User: The target is a filamentous hemagglutinin N-terminal domain-containing protein from Pseudomonadota.

Target sequence: ADRAILNWETFNIGRQTTVDFDQQSNWALLNRVNDPSARPSQIQGQIKADGTVMLVNRNGVVFSGSSQVDVRNLVAAAASISDSQFR

Starting minibinder: SDDDMDFKIKIITVDEDGDEDVKELNISITPNENGDAYDIDIEYIDIDEDEDEDTIIYRFTAPKKGKPKEKYFIFPLGDDADPVLRYVEVVN

The two are predicted to dock like this:
């Protein structure tokens, strides 16, 4: 397997926080957020990864001016993505 | 071996004094013995500023066909606005 879905209840990164996905560069990780309070993901800190990271939240993904992204490939979407679309 | 996935998510927070708080999720996905499911191990490690370690290991099985069973676990990786992981799926 080279693809996985991480199902988050919440996904927010504060100003002083770095989230580092240590993965093989050819892997794809889908971060699917289903927030029971219907909040967008707030990205104020740093995201790092050596591979493809997708972050999907139907309520939106907000990158503040303090955010930093150091990811080989990033996809961020304010949409719902089905398992078949991710494939 | 080739069907295995092992990856880590590190969450590093540095306070105003420069002290680090590190949280790790070590996720291991391997086919089970029968080949009809995946064994998924999630090791959560929380190292506070005083270097006290808390480790929690969750294990579950996700069938290759059908929906995963209702084995949900929530990792509160921080305060009320921090990432909270519910479950992991494998895509075939």
């Amino acid at each position: 397997a080279d693809r996985a879905i991480l199902n988050w209840e919440t996904f927010n990164i504060g100003r002083q926080t770095t989230v580092d996905f240590d993965q093989q560069s050819n892997w794809a990780l889908l971060n699917r957020v289903n927030d029971p309070s219907a909040r967008p993901s707030q990205i104020q800190g740093q995201i790092k990864a050596d591979g493809t990271v997708m972050l999907v939240n139907r309520n939106g993904v907000v990158f503040s001016g303090s955010s930093q992204v150091d990811v080989r490939n990033l996809v961020a979407a304010a949409a719902s993505i089905s398992d078949s679309q991710f494939r | 071996s080739d069907d295995d996935m092992d990856f880590k998510i590190k969450i590093i927070t540095v306070d105003e004094d420069g002290d680090e708080d590190v949280k790790e999720l070590n996720i291991s996905i391997t086919p089970n013995e029968n080949g009809d499911a995946y064994d998924i191990d999630i090791e959560y490690i929380d190292i506070d500023e005083d270097e006290d370690e808390d480790t929690i290991i969750y294990r579950f099985t996700a069938p290759k066909k059908g929906k995963p069973k209702e084995k949900y676990f929530i990792f509160p990786l921080g305060d009320d606005a921090d990432p909270v992981l519910r479950y992991v799926e494998v895509v075939n």

Every structure here, and every gain, loss or lack of change in binding, is a computational estimate rather than a measurement.

The first variant makes the binder edits F7Y, K10R and Y72K. F7 rests against target L6, Q23 and L29, K10 pairs its backbone with target D20, and Y72 has no steady contact. Is it predicted to lose affinity?

Model: No, it gains predicted affinity and becomes the running best. Y7 also reaches target F21 and D22, R10 forms salt bridges with D20 and D22, and K72 forms one with E9. Matching these acidic residues with positive charges may help, but no single edit can take the credit.

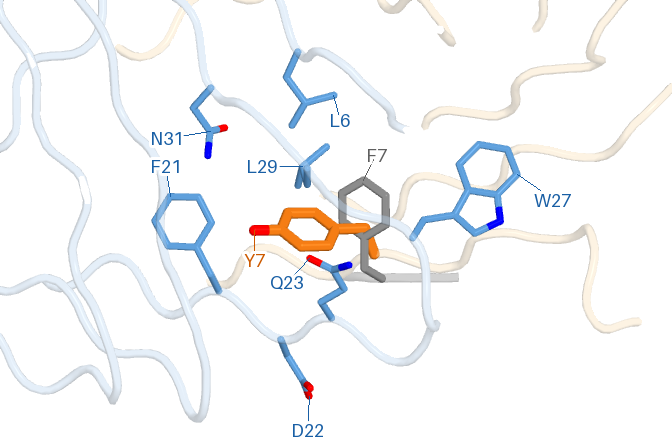
F7Y near target L6, F21, Q23 and L29, with the old side chain gray, the new one orange and target residues blue. These views use one predicted model apiece and draw its polar contacts as dashes; only those that persist from model to model count as bonds in the text.

User: Next are Y38K, D80E and Y87H. Y38 touches target W27, loop residue D80 hydrogen-bonds to G14, Q16 and T17, and Y87 lies against N7. Are they deleterious in the model?

Model: Yes, deleterious, so they are dropped. K38 trades W27 for a salt bridge with target D2, and H87 adds a hydrogen bond to N7. E80 gives up its whole network for a bond to Q44, which suggests that the short aspartate fits this loop better.

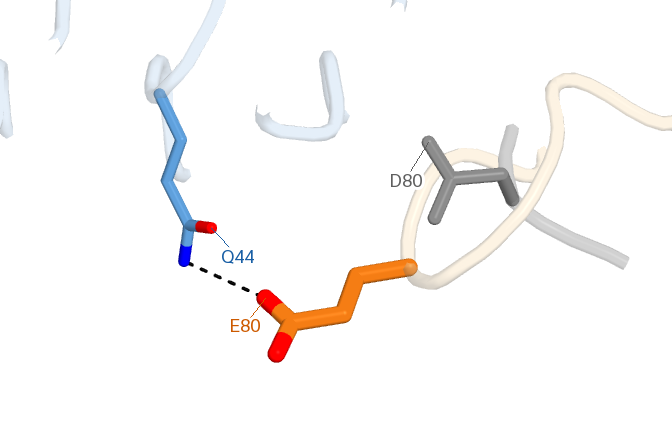
D80E and target Q44, with the old binder laid onto the new pose.

User: In the binder's strands, R10 forms salt bridges with target D20 and D22, Y87 touches N7, and E89 contacts I5, N7 and R32. Are R10P, Y87F and E89Q likely to strengthen binding?

Model: No, they probably weaken it, and the running best stands. F87 keeps its contacts, but P10 loses its salt bridges and Q89 reduces the one with target R32 to a hydrogen bond. Proline also lacks a backbone NH and suits strands poorly, a plausible contributor.

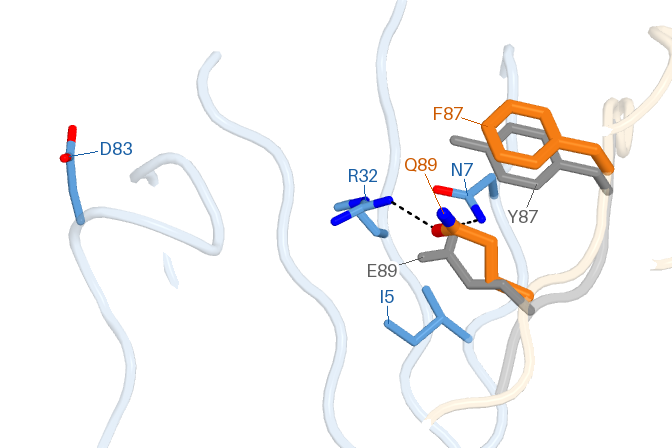
E89Q and Y87F near target I5, N7, R32 and D83.

User: I12 pairs its backbone with target T18, V91 touches R3 and D83, and N92 grazes D2. How would you describe the predicted impact of I12T, V91I and N92D?

Model: Negligible, so none is kept. T12 holds the same pairing, I91 packs against target R3 and I5 and adds a backbone bond to D2, and D92 reaches A1. Threonine and isoleucine are β-branched like the residues they replace, which probably preserves the strands.

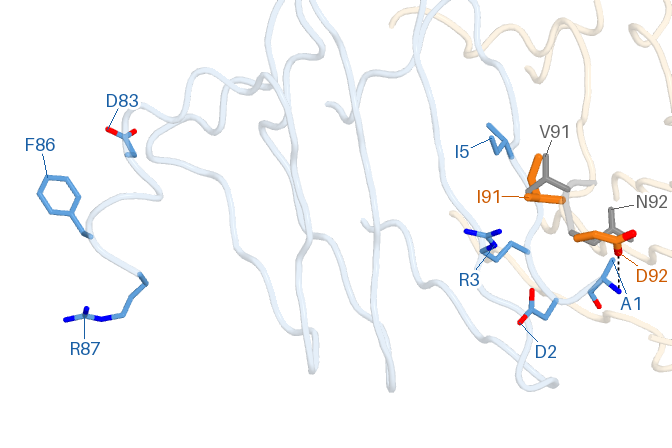
V91I and N92D near target A1, D2, R3 and I5.

User: V14 makes a backbone hydrogen bond with target Q16. Tell me if V14T compromises binding.

Model: No, predicted binding is intact, and the running best is unchanged. T14 makes the same bond, which apparently doesn't depend on a fully nonpolar side chain.

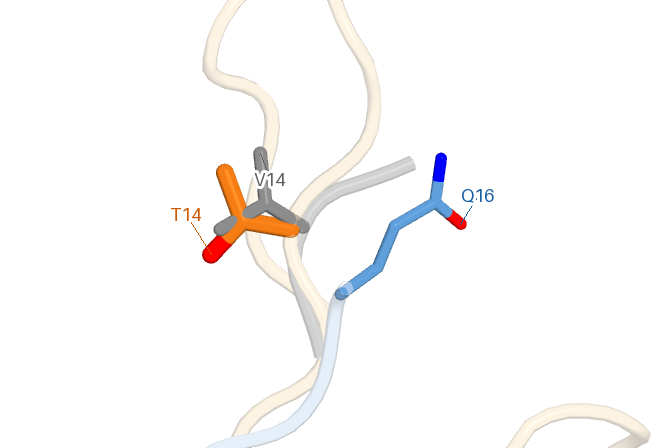
V14T beside target Q16.

User: Y7, in the binder's first strand, lies against target L6, F21, D22, Q23 and L29. Is the Y7L variant expected to lose affinity?

Model: Yes, predicted affinity is lost, so tyrosine stays. L7 still touches target L6, Q23 and L29 but no longer F21 or D22. A broad aromatic ring seems to cover this partly hydrophobic surface better than leucine can.

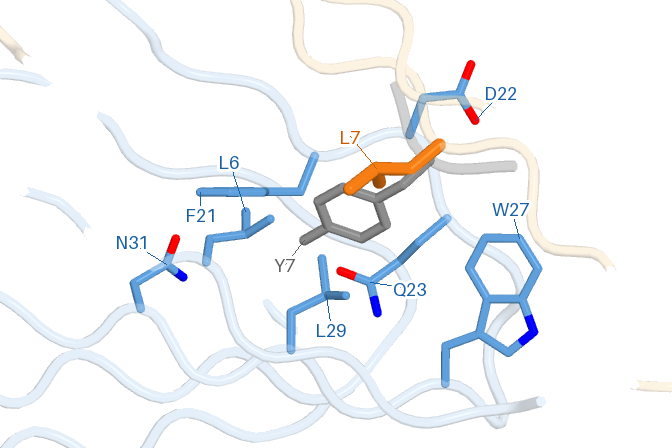
Y7L among target L6, F21, D22, Q23 and L29.

User: The binder's terminal N92 only brushes target D2. Is N92D alone deleterious?

Model: No, it is computed to be neutral and isn't adopted. D92 puts a negative charge near target D2, but a chain end can probably move enough to ease the repulsion.

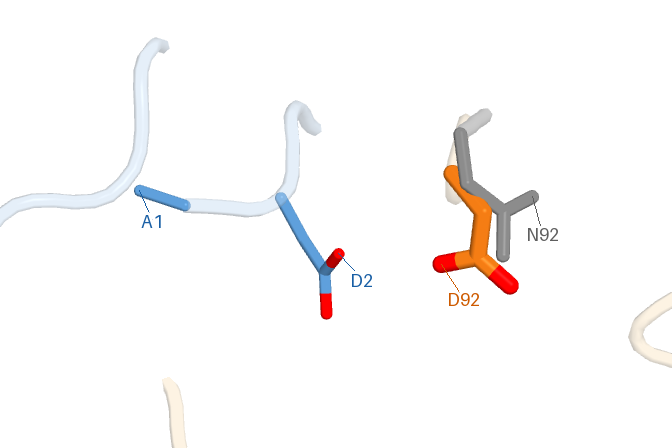
N92D near target A1 and D2.

User: P83, in the binder's fifth strand, sits against target W8, F11 and I13. Is P83L likely to strengthen binding?

Model: Yes, the prediction improves, and this becomes the running best. L83 keeps target W8 and F11 but not I13, while the neighboring binder residue D82 gains packing and a hydrogen bond with T10. Leucine may fit the aromatic patch better or free the strand from proline's constraint; the contacts alone don't settle which.

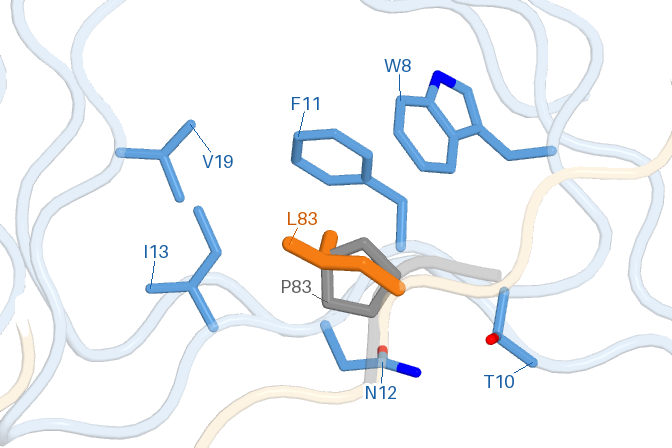
P83L near target W8, F11 and I13.

User: M5 touches target W27, D6 grazes Q23, and A81 grazes N12 and T17. What impact do you expect from M5E, D6E and A81V?

Model: Negligible, most likely, and they are left out. E5 hydrogen-bonds to target S25, N26 and W27, E6 pairs its backbone with Q24, and V81 packs against T17. The new polar bonds may merely replace bonds to water.

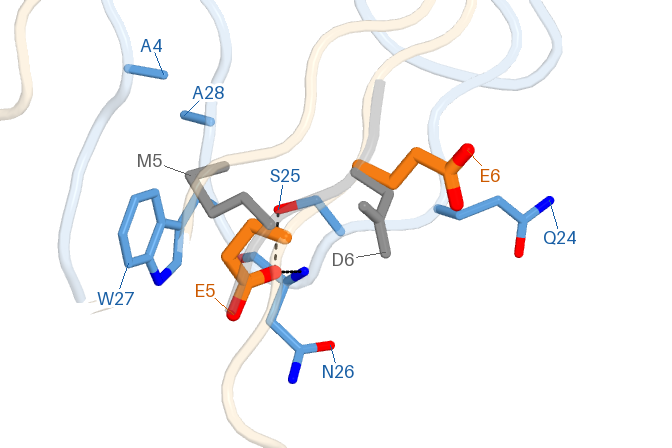
M5E and D6E near target Q24, S25, N26 and W27.

User: E89 pairs and packs with target I5, hydrogen-bonds to N7 and forms a salt bridge with R32. Tell me if E89Q alone compromises binding.

Model: No, modelled binding holds, though E89 is retained. Q89 keeps the backbone pairing and hydrogen-bonds to target R32 and D83, so the charge appears dispensable. That points toward R10P or Y87F as the cause of the earlier loss, although that variant still had proline at binder position 83.

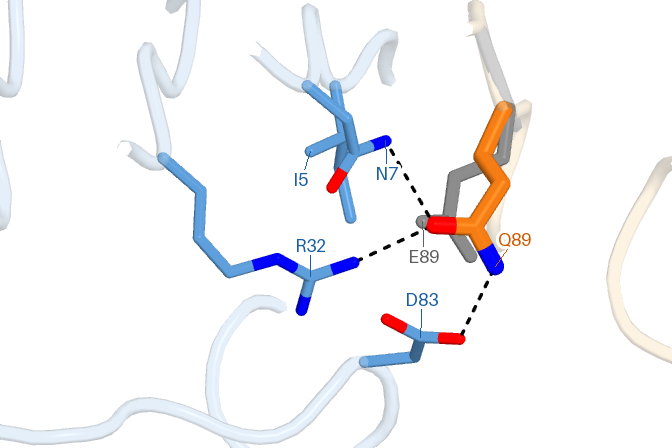
E89Q near target I5, N7, R32 and D83.

User: Y7 now contacts target A4, Q23, A28 and L29, I27 in the binder's second strand touches L6, and E89 holds I5, N7 and R32. Does a variant with Y7Q, I27D and E89D lose affinity?

Model: Yes, the predicted loss is large, and it is discarded. No binding pose emerges with confidence, so there are no new contacts to describe. Replacing two hydrophobic residues with polar ones could disrupt the interface or the binder's own fold, but the three edits can't be separated.

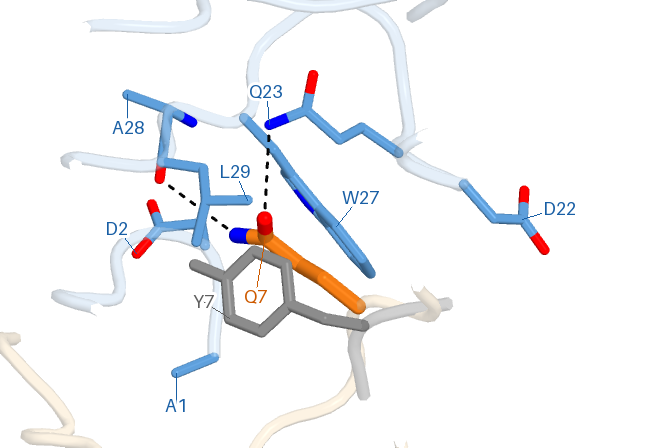
Y7Q near target Q23, W27, A28 and L29.

User: I12 pairs with target T18, Y38 just reaches D2, and D82 hydrogen-bonds to T10, F11 and N12. Are I12V, Y38F and D82N deleterious?

Model: No, they are predicted to be neutral and aren't carried forward. V12 keeps the pairing, F38 rests on target W27, and N82 still bonds to T10 and N12. Position 82 seems able to do its job without a charge.

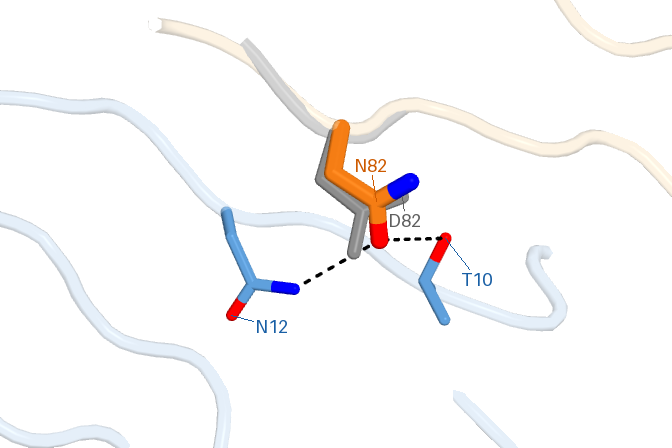
D82N beside target T10 and N12.

User: M5 touches target W27, R10 has a salt bridge with D20, and D82 holds T10 through N12. Are M5L, R10K and D82S likely to strengthen binding?

Model: No, probably neutral, so the running best stays. L5 shifts to target D2 and R3, K10 keeps only the backbone bond to D20, and S82 retains its backbone bonds and a hydrogen bond to T10. Strand pairing may matter more here than the arginine's salt bridge.

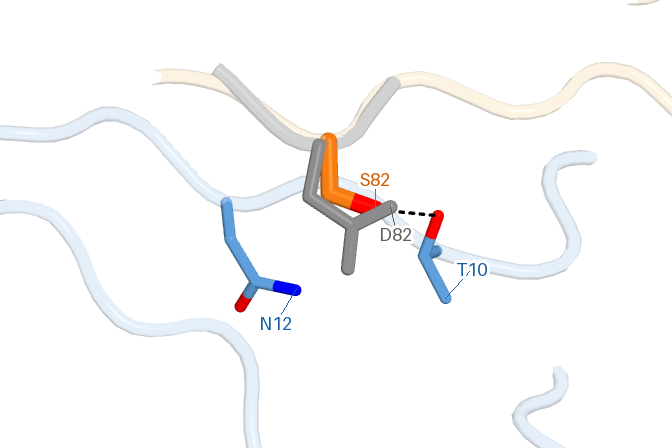
D82S beside target T10 and N12.

User: I74 lies in a binder loop without steady target contact. How would you describe the impact of I74T?

Model: Negligible in the prediction, and it isn't kept. T74 makes no steady contact either, so the added polarity probably has little to act on.

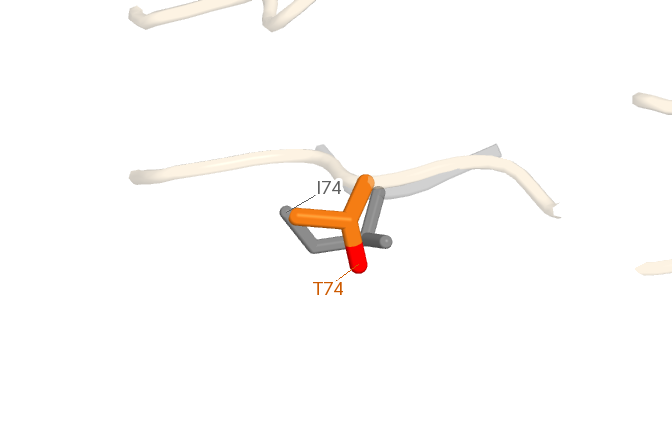
I74T, with no target residue close enough to draw.

User: D6 grazes target Q23, T61 in the fourth strand has no steady contact, and D82 bonds to T10 through N12. Tell me if D6E, T61V and D82E compromise binding.

Model: No, computed binding is intact, with no change to the running best. E6 and V61 make no lasting contact, while E82 keeps the backbone bonds and gains a salt bridge with target R39. That bridge brings no evident benefit, again suggesting that position 82 tolerates various polar residues.

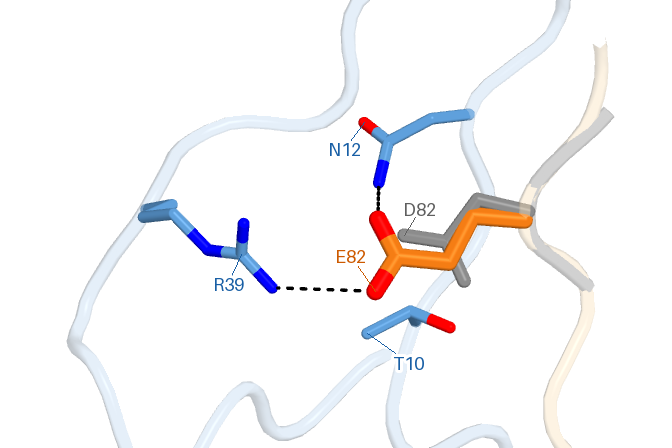
D82E near target T10, N12 and R39.

User: With D6 only skimming target Q23, does the variant with D6E alone lose affinity?

Model: No, predicted affinity is preserved, and D6 stays. E6 merely brushes target W27, so neither side chain appears to contribute much.

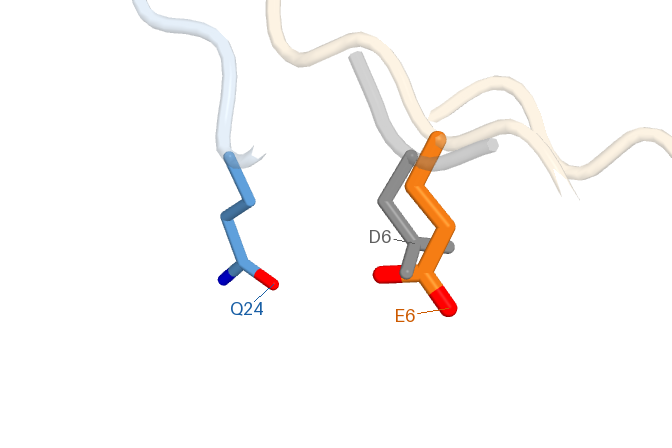
D6E near target Q24.

User: I9 packs against target F21, D80 bonds to G14, Q16 and T17, and E89 contacts I5, N7 and R32. Are I9T, D80N and E89D deleterious?

Model: Yes, predicted binding suffers, and they are rejected. T9 still meets target F21 but is less hydrophobic, and N80 keeps only backbone bonds to G14 and T17. The shorter D89 loses N7 and R32 and sits near the like charge of target D83. Any of these could contribute.

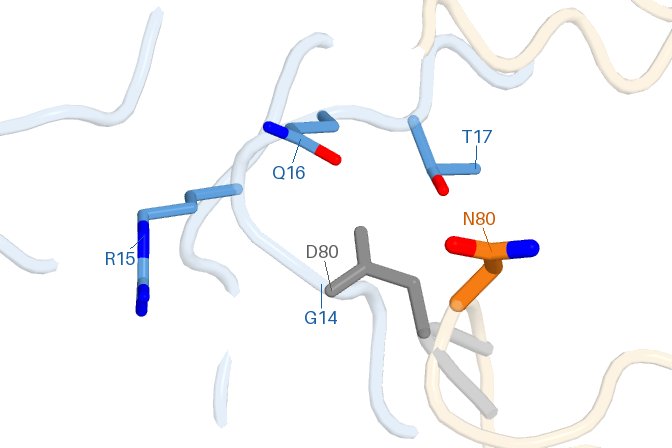
D80N near target G14, R15, Q16 and T17.

User: D3 has no steady contact, M5 touches target W27, and V14 pairs with Q16. Are D3Y, M5H and V14I likely to strengthen binding?

Model: No, probably neutral, and they aren't adopted. Neither Y3 nor H5 holds on to the target, and I14 keeps the backbone bond. The binder's N-terminal end seems to matter little.

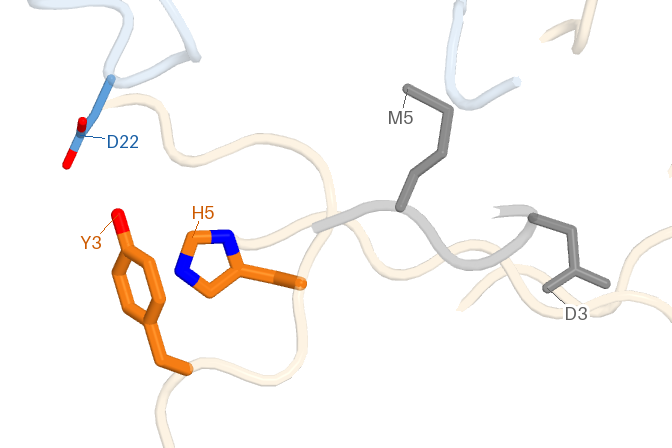
M5H and D3Y with target D22, the old binder laid onto the new pose.

User: Which design is best overall, and what does this target want?

Model: The best carries F7Y, K10R, Y72K and P83L. It is predicted to bind far better than the start, with a confidently modelled interface.

Final sequence: SDDDMDYKIRIITVDEDGDEDVKELNISITPNENGDAYDIDIEYIDIDEDEDEDTIIYRFTAPKKGKPKEKKFIFPLGDDADLVLRYVEVVN

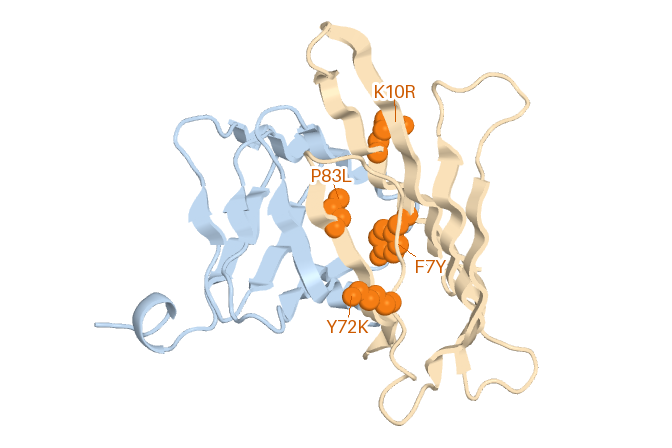
The whole final complex, with the target pale blue, the binder pale orange and side chains that differ from the start as orange spheres.

The predictions favor two binder strands that pair backbone to backbone with the target: positions 8 to 14 along target Q16 to D22, and 82 to 91 along target R3 to N12. On that framework, they favor an aromatic residue at binder position 7, near target Q23 and L29, and leucine over proline at 83, against target W8 and F11. Single edits support both choices.

Combined edits suggest, less firmly, keeping hydrophobic residues at binder positions 9 and 27, aspartate at 80 for the target's G14 to T17 stretch, and positive charges at 10 and 72, facing target D20 and E9. Position 89 accepts glutamate or glutamine, both long enough to reach target R32, while 82 accepts several polar residues and 12 and 14 accept β-branched ones.

The predictions argue against proline in the pairing strands, smaller or more polar residues on the hydrophobic patches, and aspartate at 89. Extra contacts at the binder's ends bring no predicted gain.